# Editing a nanobody against a Bacteroidota sorting domain

The target is a secretion system C-terminal sorting domain-containing protein from unclassified Bacteroidota.

Target sequence: MKYKGNILVRQKLIALDVFPNPATTQVSFVLPEHQANTGHQALLRIFDLSGKQMAQIQVRDGKAVWNCGTIKPGLYVYSTALNGQKITGKIVVKQ

Starting nanobody (numbered sequentially, like the target): QVQLVESGGGLVQPGRSLRLSCAASGYTISDSMMAWYRQAPGKQRELVASITSDGDTYYADSVKGRFTISRDNGKNTVYLQMNSLKPEDTAVYYCNVDFGDYWGQGTQVTVSS

Predicted starting complex, target first:
């Protein structure tokens, strides 16, 4: 929630496209063009469910790529913060 | 500003149950992965359970079938239901967000034989 003057303005959700999911060799994380102001400190982390960090990727020009071709098949979690909004989700890696 | 406050620990006999709570303030957990860790005397902190924002769970083998992680996003709280407690479960239990560097203060669970 943000304030502007005396009016509370609800912050819009940031849409992050994550594909392919399931993935075999790589996963792309892409912001729509109209949300491009979100790039400065966007660091994307990926974990397995046991808490092991698998990757840390800087989002550049609204995009990040995770190379997962050697990663054990299974369920993984990504996390990033864009404009103070935490964005998380799941990735299924398969062979 | 972000606070994670664990509660519900105590001294119990083997075979009994406890329910731990972790209330978050200054941070909305609804889009976050949440986890419980524990640390026994003389041992490294270990992951006990985790839950994704949409409800998928992971459990360490030592607690699988006995412990259940859950979340109530409306109360900004995550829980750990601990059934069939064993002396080996004795530890300080910690709540953590997104496998990050922020931790609560911990709550002591002691299971005495």
């Amino acid at each position: 929630m943000k304030y502007k003057g005396n009016i509370l303005v609800r912050q819009k959700l940031i849409a992050l496209d994550v594909f392919p999911n399931p993935a075999t060799t790589q996963v792309s994380f892409v912001l729509p063009e109209h949300q491009a102001n979100t790039g400065h400190q966007a660091l994307l982390r990926i974990f397995d469910l046991s808490g092991k960090q698998m990757a840390q990727i800087q989002v550049r020009d609204g995009k990040a790529v995770w190379n997962c071709g050697t990663i054990k098949p299974g369920l993984y979690v990504y996390s990033t913060a864009l404009n103070g909004q935490k964005i998380t989700g799941k990735i299924v890696v398969k062979q | 500003q972000v606070q994670l406050v664990e509660s519900g620990g105590g001294l119990v006999q083997p075979g009994r149950s406890l329910r731990l709570s972790c209330a978050a303030s200054g941070y909305t957990i609804s889009d976050s992965m949440m986890a419980w860790y524990r640390q026994a005397p003389g041992k490294q902190r270990e992951l006990v359970a985790s839950i994704t924002s949409d409800g998928d769970t992971y459990y360490a083998d030592s607690v699988k079938g006995r412990f259940t992680i859950s979340r109530d996003n409306g109360k900004n709280t995550v829980y750990l239901q601990m059934n069939s407690l064993k002396p080996e479960d004795t530890a300080v239990y910690y709540c953590n967000v997104d496998f990050g560097d922020y931790w609560g203060q911990g709550t002591q669970v002691t299971v005495s034989s």

All structures and binding outcomes here come from computation, and none has been measured.

## Design 1: S30Y

Binder Ser30, in CDR1, has no consistent contact with the target. With tyrosine there, the design ranks about level with the starting sequence, which remains the incumbent, the best design so far. The new ring finds no steady partner either, and binder Phe99 loses contact with target Ser50.

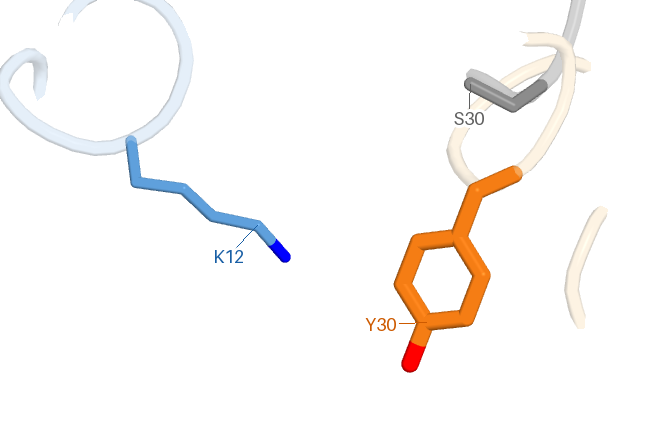
S30Y is shown with target Lys12, with the old side chain in gray, the new one in orange and target residues in blue. The close-ups each come from a single predicted structure, whose polar contacts are dashed; the text goes by what most predictions agree on, which may be fewer bonds.

## Design 2: Y27A and F99G

Binder Tyr27, in CDR1, only grazes target Lys86, while Phe99, in CDR3, rests against target Phe47, Leu49, Ser50 and Gly51. The double edit ranks lower and is dropped. No reliable bound arrangement emerges. Removing the well-connected phenyl ring is the likelier cause, although the edits are not separated.

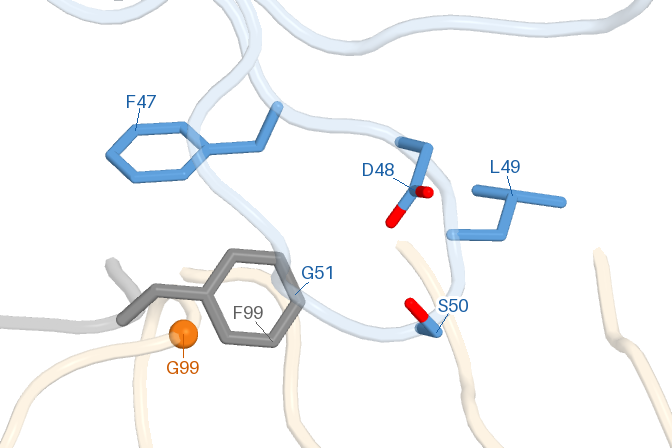
F99G is shown with target Phe47, Asp48, Leu49, Ser50 and Gly51.

## Design 3: Y27E

This edit replaces binder Tyr27, with its marginal contact to target Lys86, by glutamate. Predicted binding is stronger, and the design becomes the incumbent.

Glu27 has no steady partner. Elsewhere, binder Met33 gains contact with target Val77, and Phe99 leaves target Ser50. A negative charge may suit the lysine-bearing surface nearby, but no direct contact explains the gain.

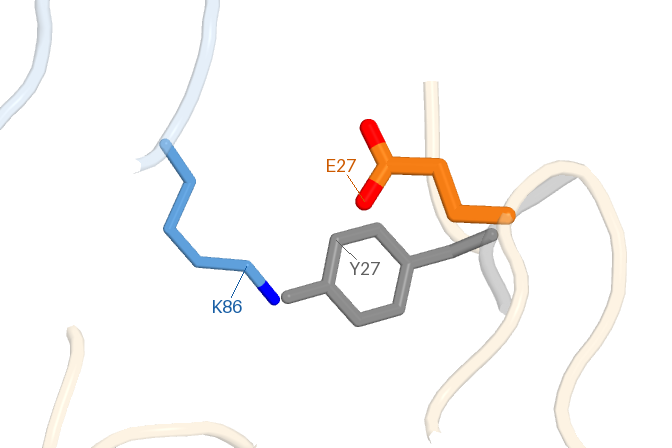
Y27E appears with target Lys86, the old binder superimposed on the new pose.

## Design 4: M33W and Y58F

Binder Met33, in CDR1, lies against target Val77, and Tyr58, in CDR2, against target Leu49 and Ser50. The pair ranks higher, so both edits are carried forward.

Trp33 hydrogen-bonds to the backbone of target Leu49 and sits against Gly51, while Phe58 keeps the tyrosine's contacts. Tryptophan offers both an NH donor and a flat face that can approach a glycine closely. That plausibly suits this target loop, but the credit belongs to the pair.

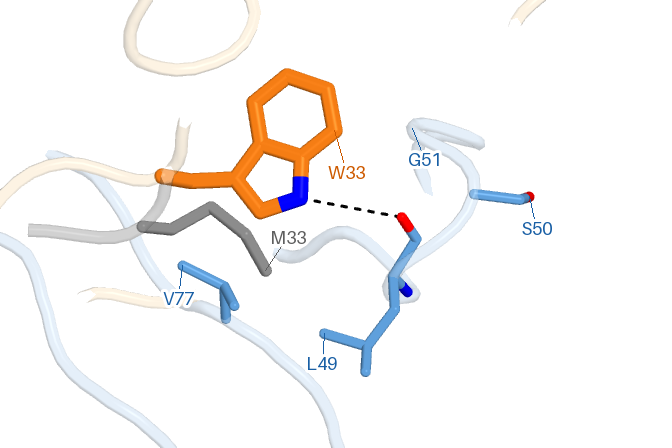
M33W is shown with target Leu49, Ser50, Gly51 and Val77.

## Design 5: D56W and F99V

Binder Asp56, in CDR2, touches target Leu75 and forms a salt bridge with Lys90. Binder Phe99 now covers target Phe47, Gly51 and Val77. Predicted binding is far weaker with these edits, and neither is kept. The complex cannot be modelled with confidence; losing the charge pair, shrinking the hydrophobic contact, or both could be responsible.

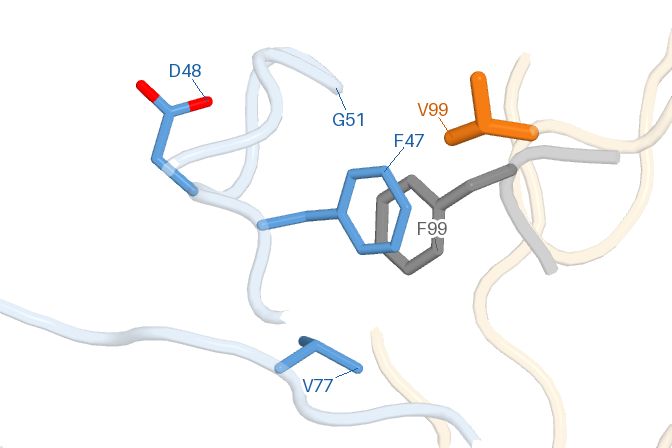
F99V is overlaid on the earlier pose with target Phe47, Asp48, Gly51 and Val77.

## Design 6: D56E

Here binder Asp56, the partner of target Leu75 and Lys90, is lengthened by one methylene group. The design ranks far below the incumbent, and its placement is uncertain. Since the charge is preserved, the site probably depends on aspartate's shorter reach as well.

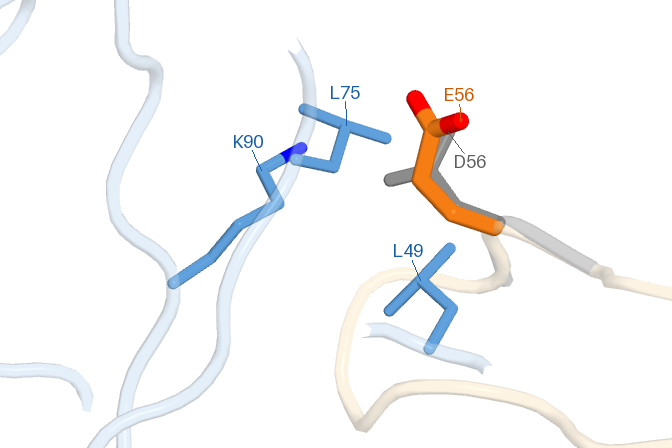
D56E is overlaid on the earlier pose with target Leu49, Leu75 and Lys90.

## Design 7: S53D and F58L

In CDR2, binder Ser53 has no steady partner, whereas Phe58 leans on target Leu49 and Ser50. Together the edits rank much lower and are discarded. No dependable pose remains. Leucine may cover the target loop less well than a ring, or a third aspartate beside binder Asp54 and Asp56 may disturb CDR2.

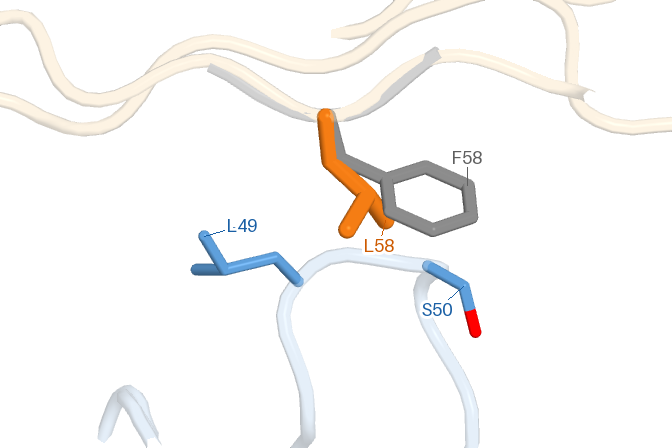
F58L is overlaid on the earlier pose with target Leu49 and Ser50.

## Design 8: S50R

Binder Ser50, in CDR2, hydrogen-bonds to the backbone of target Leu49. Arginine makes predicted binding much weaker, so serine stays. The variant has no well-defined docking position, probably because a long, charged side chain cannot fit where a small hydroxyl meets the target's main chain.

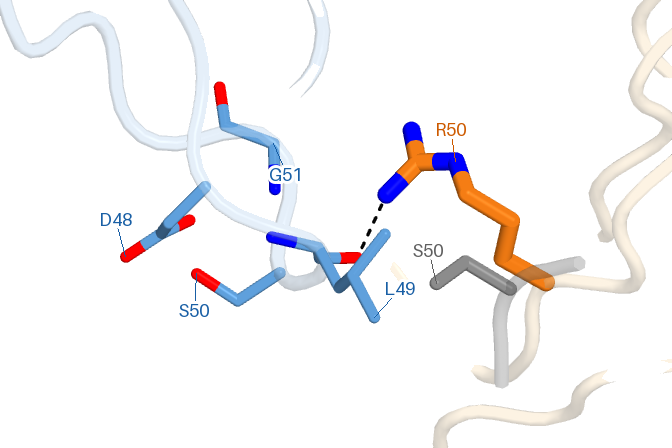
S50R is shown with target Asp48, Leu49, Ser50 and Gly51.

## Design 9: D54Y

Binder Asp54, in CDR2, shares target Lys90 with Asp56 as a salt-bridge partner. The tyrosine variant ranks far lower and is set aside. Its pose is unreliable, which suggests that a bulky neutral ring cannot replace this carboxylate even with Asp56 present.

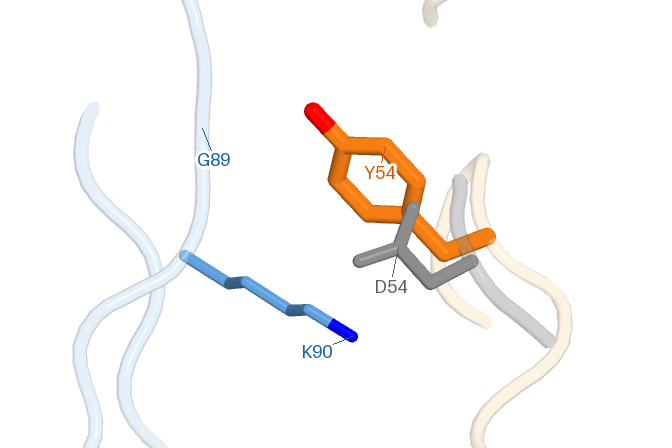
D54Y is shown with target Gly89 and Lys90.

## Design 10: S32L

Binder Ser32, in CDR1, makes no lasting target contact. With leucine, the design ranks higher and takes over as incumbent.

Leu32 only brushes target Lys86 and Thr88. However, binder Glu27 gains a salt bridge to Lys86, and binder Asp98 gains a hydrogen bond to target Ser79 while giving up its packing against Lys86. The larger side chain may help indirectly, by settling the binder's loops against the target strand.

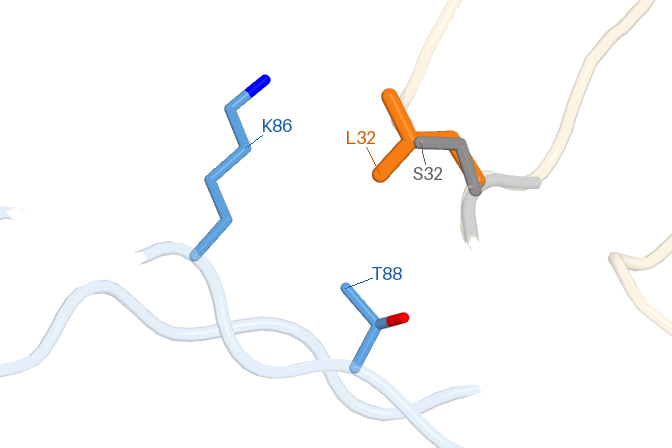
S32L is shown with target Lys86 and Thr88.

## Design 11: G100D

Binder Gly100 follows Phe99 in CDR3 and has no steady target contact. Predicted binding falls sharply with aspartate, and the edit is dropped. The binder is no longer placed with confidence. Lost contacts cannot explain this; glycine may permit a backbone shape that positions Asp98 and Phe99.

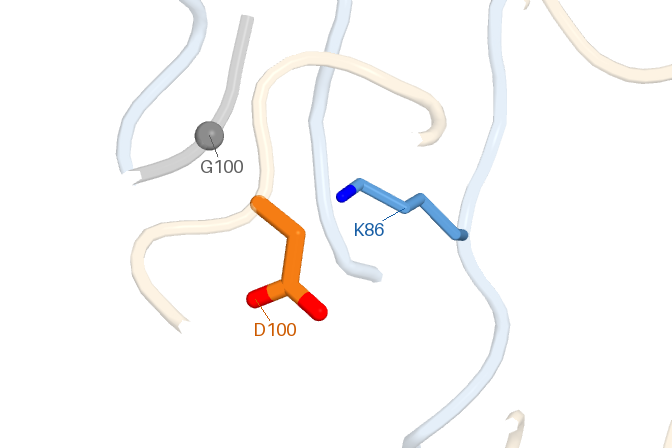
G100D is shown with target Lys86.

## Design 12: D98E

Binder Asp98, in CDR3, hydrogen-bonds to target Ser79 and forms a salt bridge with Lys86. The glutamate version ranks far lower, leaving the incumbent in place.

Glu98 keeps the Ser79 bond, but both it and binder Glu27 lose their bridges to Lys86, and binder Thr52 leaves target Leu49. A new salt bridge from binder Asp101 to target Arg45 and added packing of binder Asp54 against target Lys90 do not compensate. The longer acid apparently upsets the arrangement around Lys86.

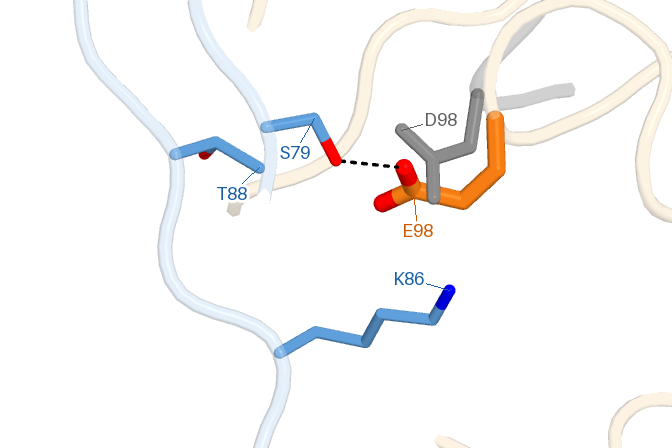
D98E is shown with target Ser79, Lys86 and Thr88.

## Design 13: W33Y and T52W

Binder Trp33 bonds to the backbone of target Leu49 and lies against Gly51, while Thr52, in CDR2, touches Leu49. These edits give much weaker predicted binding and are not retained. The pose is indeterminate. Tyrosine may miss the backbone bond, or a tryptophan at 52 may crowd the same loop.

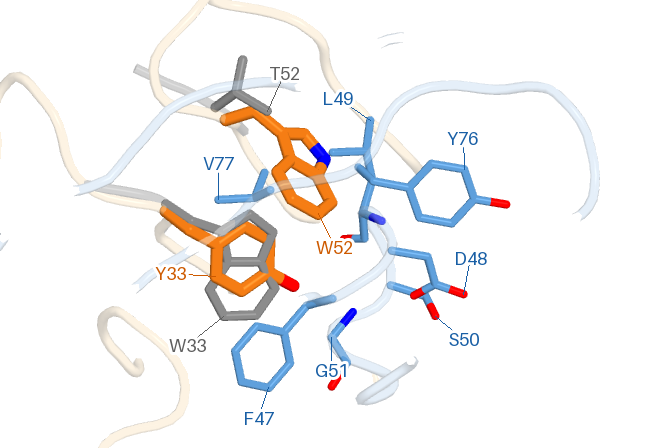
T52W and W33Y are overlaid on the earlier pose with target residues including Phe47, Leu49, Gly51 and Val77.

## Design 14: T52R and D56Y

Binder Thr52 contacts target Leu49, and Asp56 engages target Leu75 and Lys90. The design falls far below the incumbent, with no trustworthy pose. Removing an acid and adding a base may make CDR2 less welcoming to Lys90, though the added bulk could also matter.

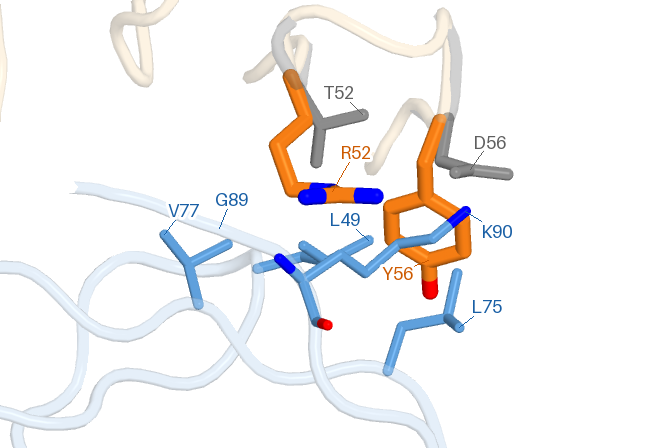
D56Y and T52R are overlaid on the earlier pose with target Leu49, Leu75, Val77, Gly89 and Lys90.

## Design 15: S50W and D54E

Binder Ser50 bonds to the backbone of target Leu49, and Asp54 pairs with target Lys90. Changing both ranks much lower, so neither edit survives. The docking is uncertain. Crowding at position 50 would agree with the arginine result, but the longer acid at 54 may contribute.

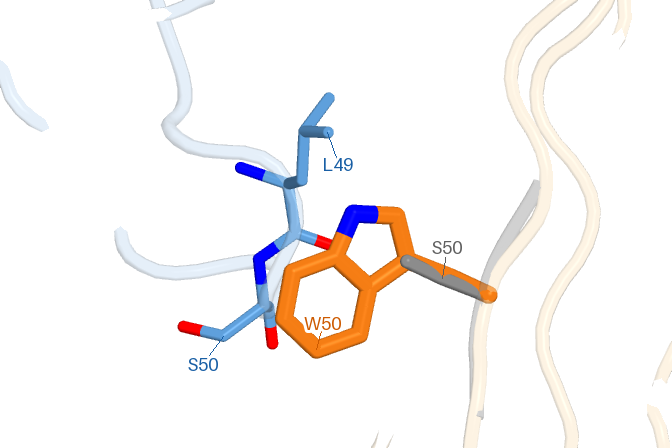
S50W is overlaid on the earlier pose with target Leu49 and Ser50.

## Design 16: T57W and F99L

Binder Thr57, in CDR2, makes only glancing contact with target Leu49; Phe99 covers target Phe47, Gly51 and Val77. Predicted binding is far weaker, and the incumbent stands. No convincing complex forms in the prediction. This fits a need for a ring at 99, although each variant lacking one also carries a second edit.

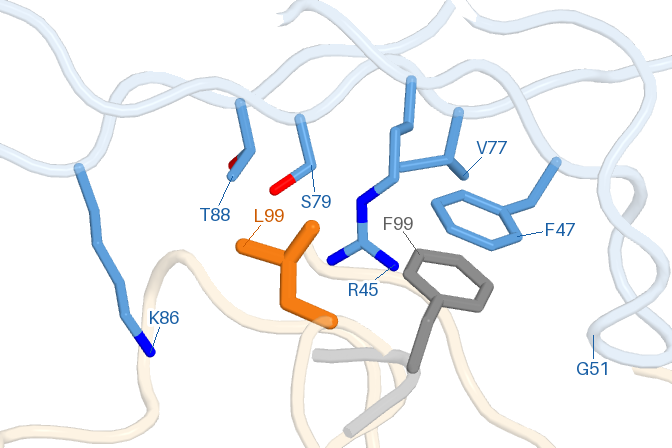
F99L is overlaid on the earlier pose with target residues including Phe47, Gly51 and Val77.

## Design 17: S30Y and D31I

In CDR1, binder Ser30 has no steady partner, and Asp31 makes a backbone hydrogen bond with target Thr88. This combination ranks higher and becomes the incumbent.

The pose shifts. Tyr30 skims target Lys86 and Thr88, and Ile31 has no steady contact, but binder Leu32 now nestles against target Val77, Thr88 and Gly89. The Asp31 bond disappears, as do the links from binder Glu27, Thr52 and Asp98 to target Lys86, Leu49 and Ser79, respectively. Better burial of Leu32 may outweigh these losses. S30Y alone made little difference earlier, but that design lacked Leu32, so D31I cannot take sole credit.

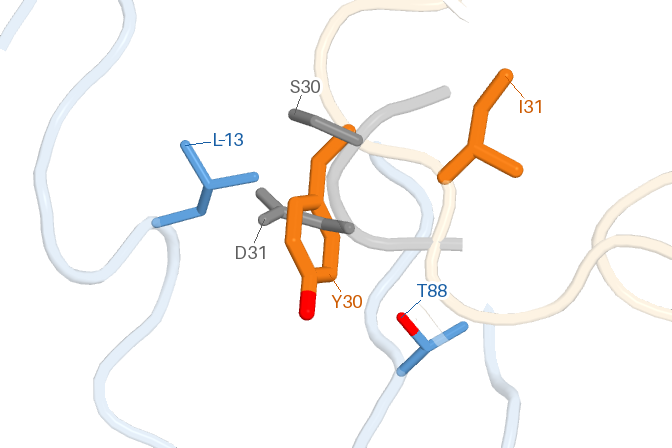
S30Y and D31I appear with target Leu13 and Thr88, the old binder superimposed on the new pose.

## Design 18: I29L

Binder Ile29, in CDR1, lightly touches target Lys4 and Val9. Leucine leaves predicted binding essentially unchanged and is not adopted. It makes no steady contact, suggesting that those peripheral touches contribute little.

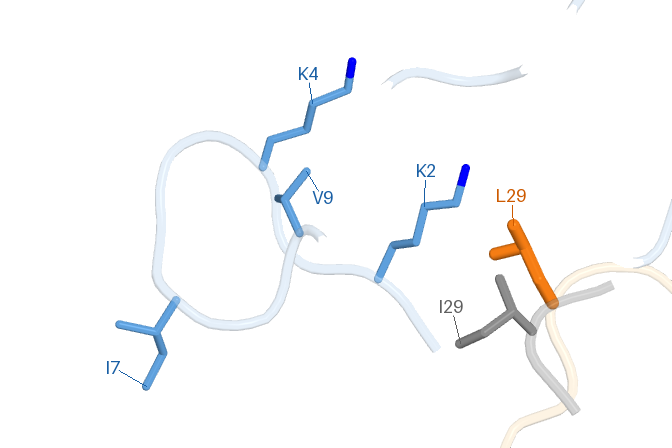
I29L is shown with target Lys2, Lys4, Ile7 and Val9.

## Design 19: F99Y

This edit adds a hydroxyl to binder Phe99, whose ring covers target Phe47, Gly51 and Val77. The design ranks about the same, and the incumbent is retained. Tyr99 keeps those contacts and adds a hydrogen bond to the backbone of target Asp48. The cost of taking the hydroxyl out of water may offset the new bond.

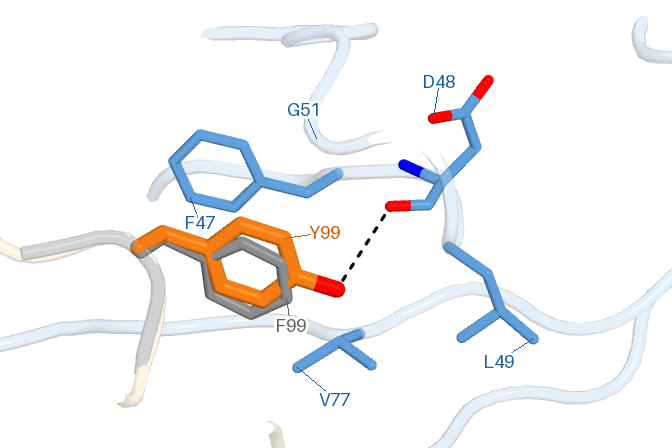
F99Y is shown with target Phe47, Asp48, Leu49, Gly51 and Val77.

## The final design and what the target wants

Design 17 is the best overall, carrying Y27E, S30Y, D31I, S32L, M33W and Y58F. It ranks far above the start, and its interface is predicted with confidence.

Final sequence: QVQLVESGGGLVQPGRSLRLSCAASGETIYILWMAWYRQAPGKQRELVASITSDGDTFYADSVKGRFTISRDNGKNTVYLQMNSLKPEDTAVYYCNVDFGDYWGQGTQVTVSS

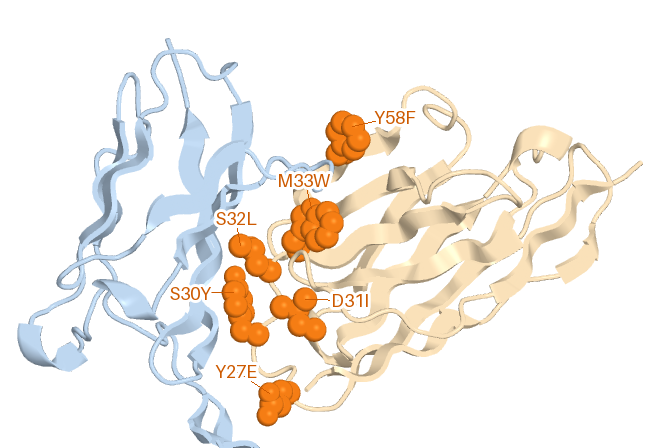
The final complex has the target in pale blue and the binder in pale orange, with side chains that differ from the start as orange spheres.

The predictions favor a binder that surrounds the target's Leu49–Gly51 loop. Binder Trp33 and a small Ser50 hydrogen-bond to the Leu49 backbone, while Phe58 and framework Leu47 lie against the loop. Beside it, an aromatic residue at binder position 99, phenylalanine or tyrosine, covers target Phe47, Gly51 and Val77. Binder Leu32 extends the hydrophobic contact across target Val77 and Thr88 to Lys90.

Short acids are favored at the target's lysines: binder Asp54 and Asp56 for Lys90, and Asp98 for Lys86. CDR1 offers the most room for change, including at positions with little direct contact.

The predictions argue against glutamate at binder position 56 or 98, tyrosine at 54, a large side chain at 50, and aspartate in place of Gly100. Bulk at 52 and loss of the ring at 58 or 99 also look unfavorable, though that evidence comes only from paired edits.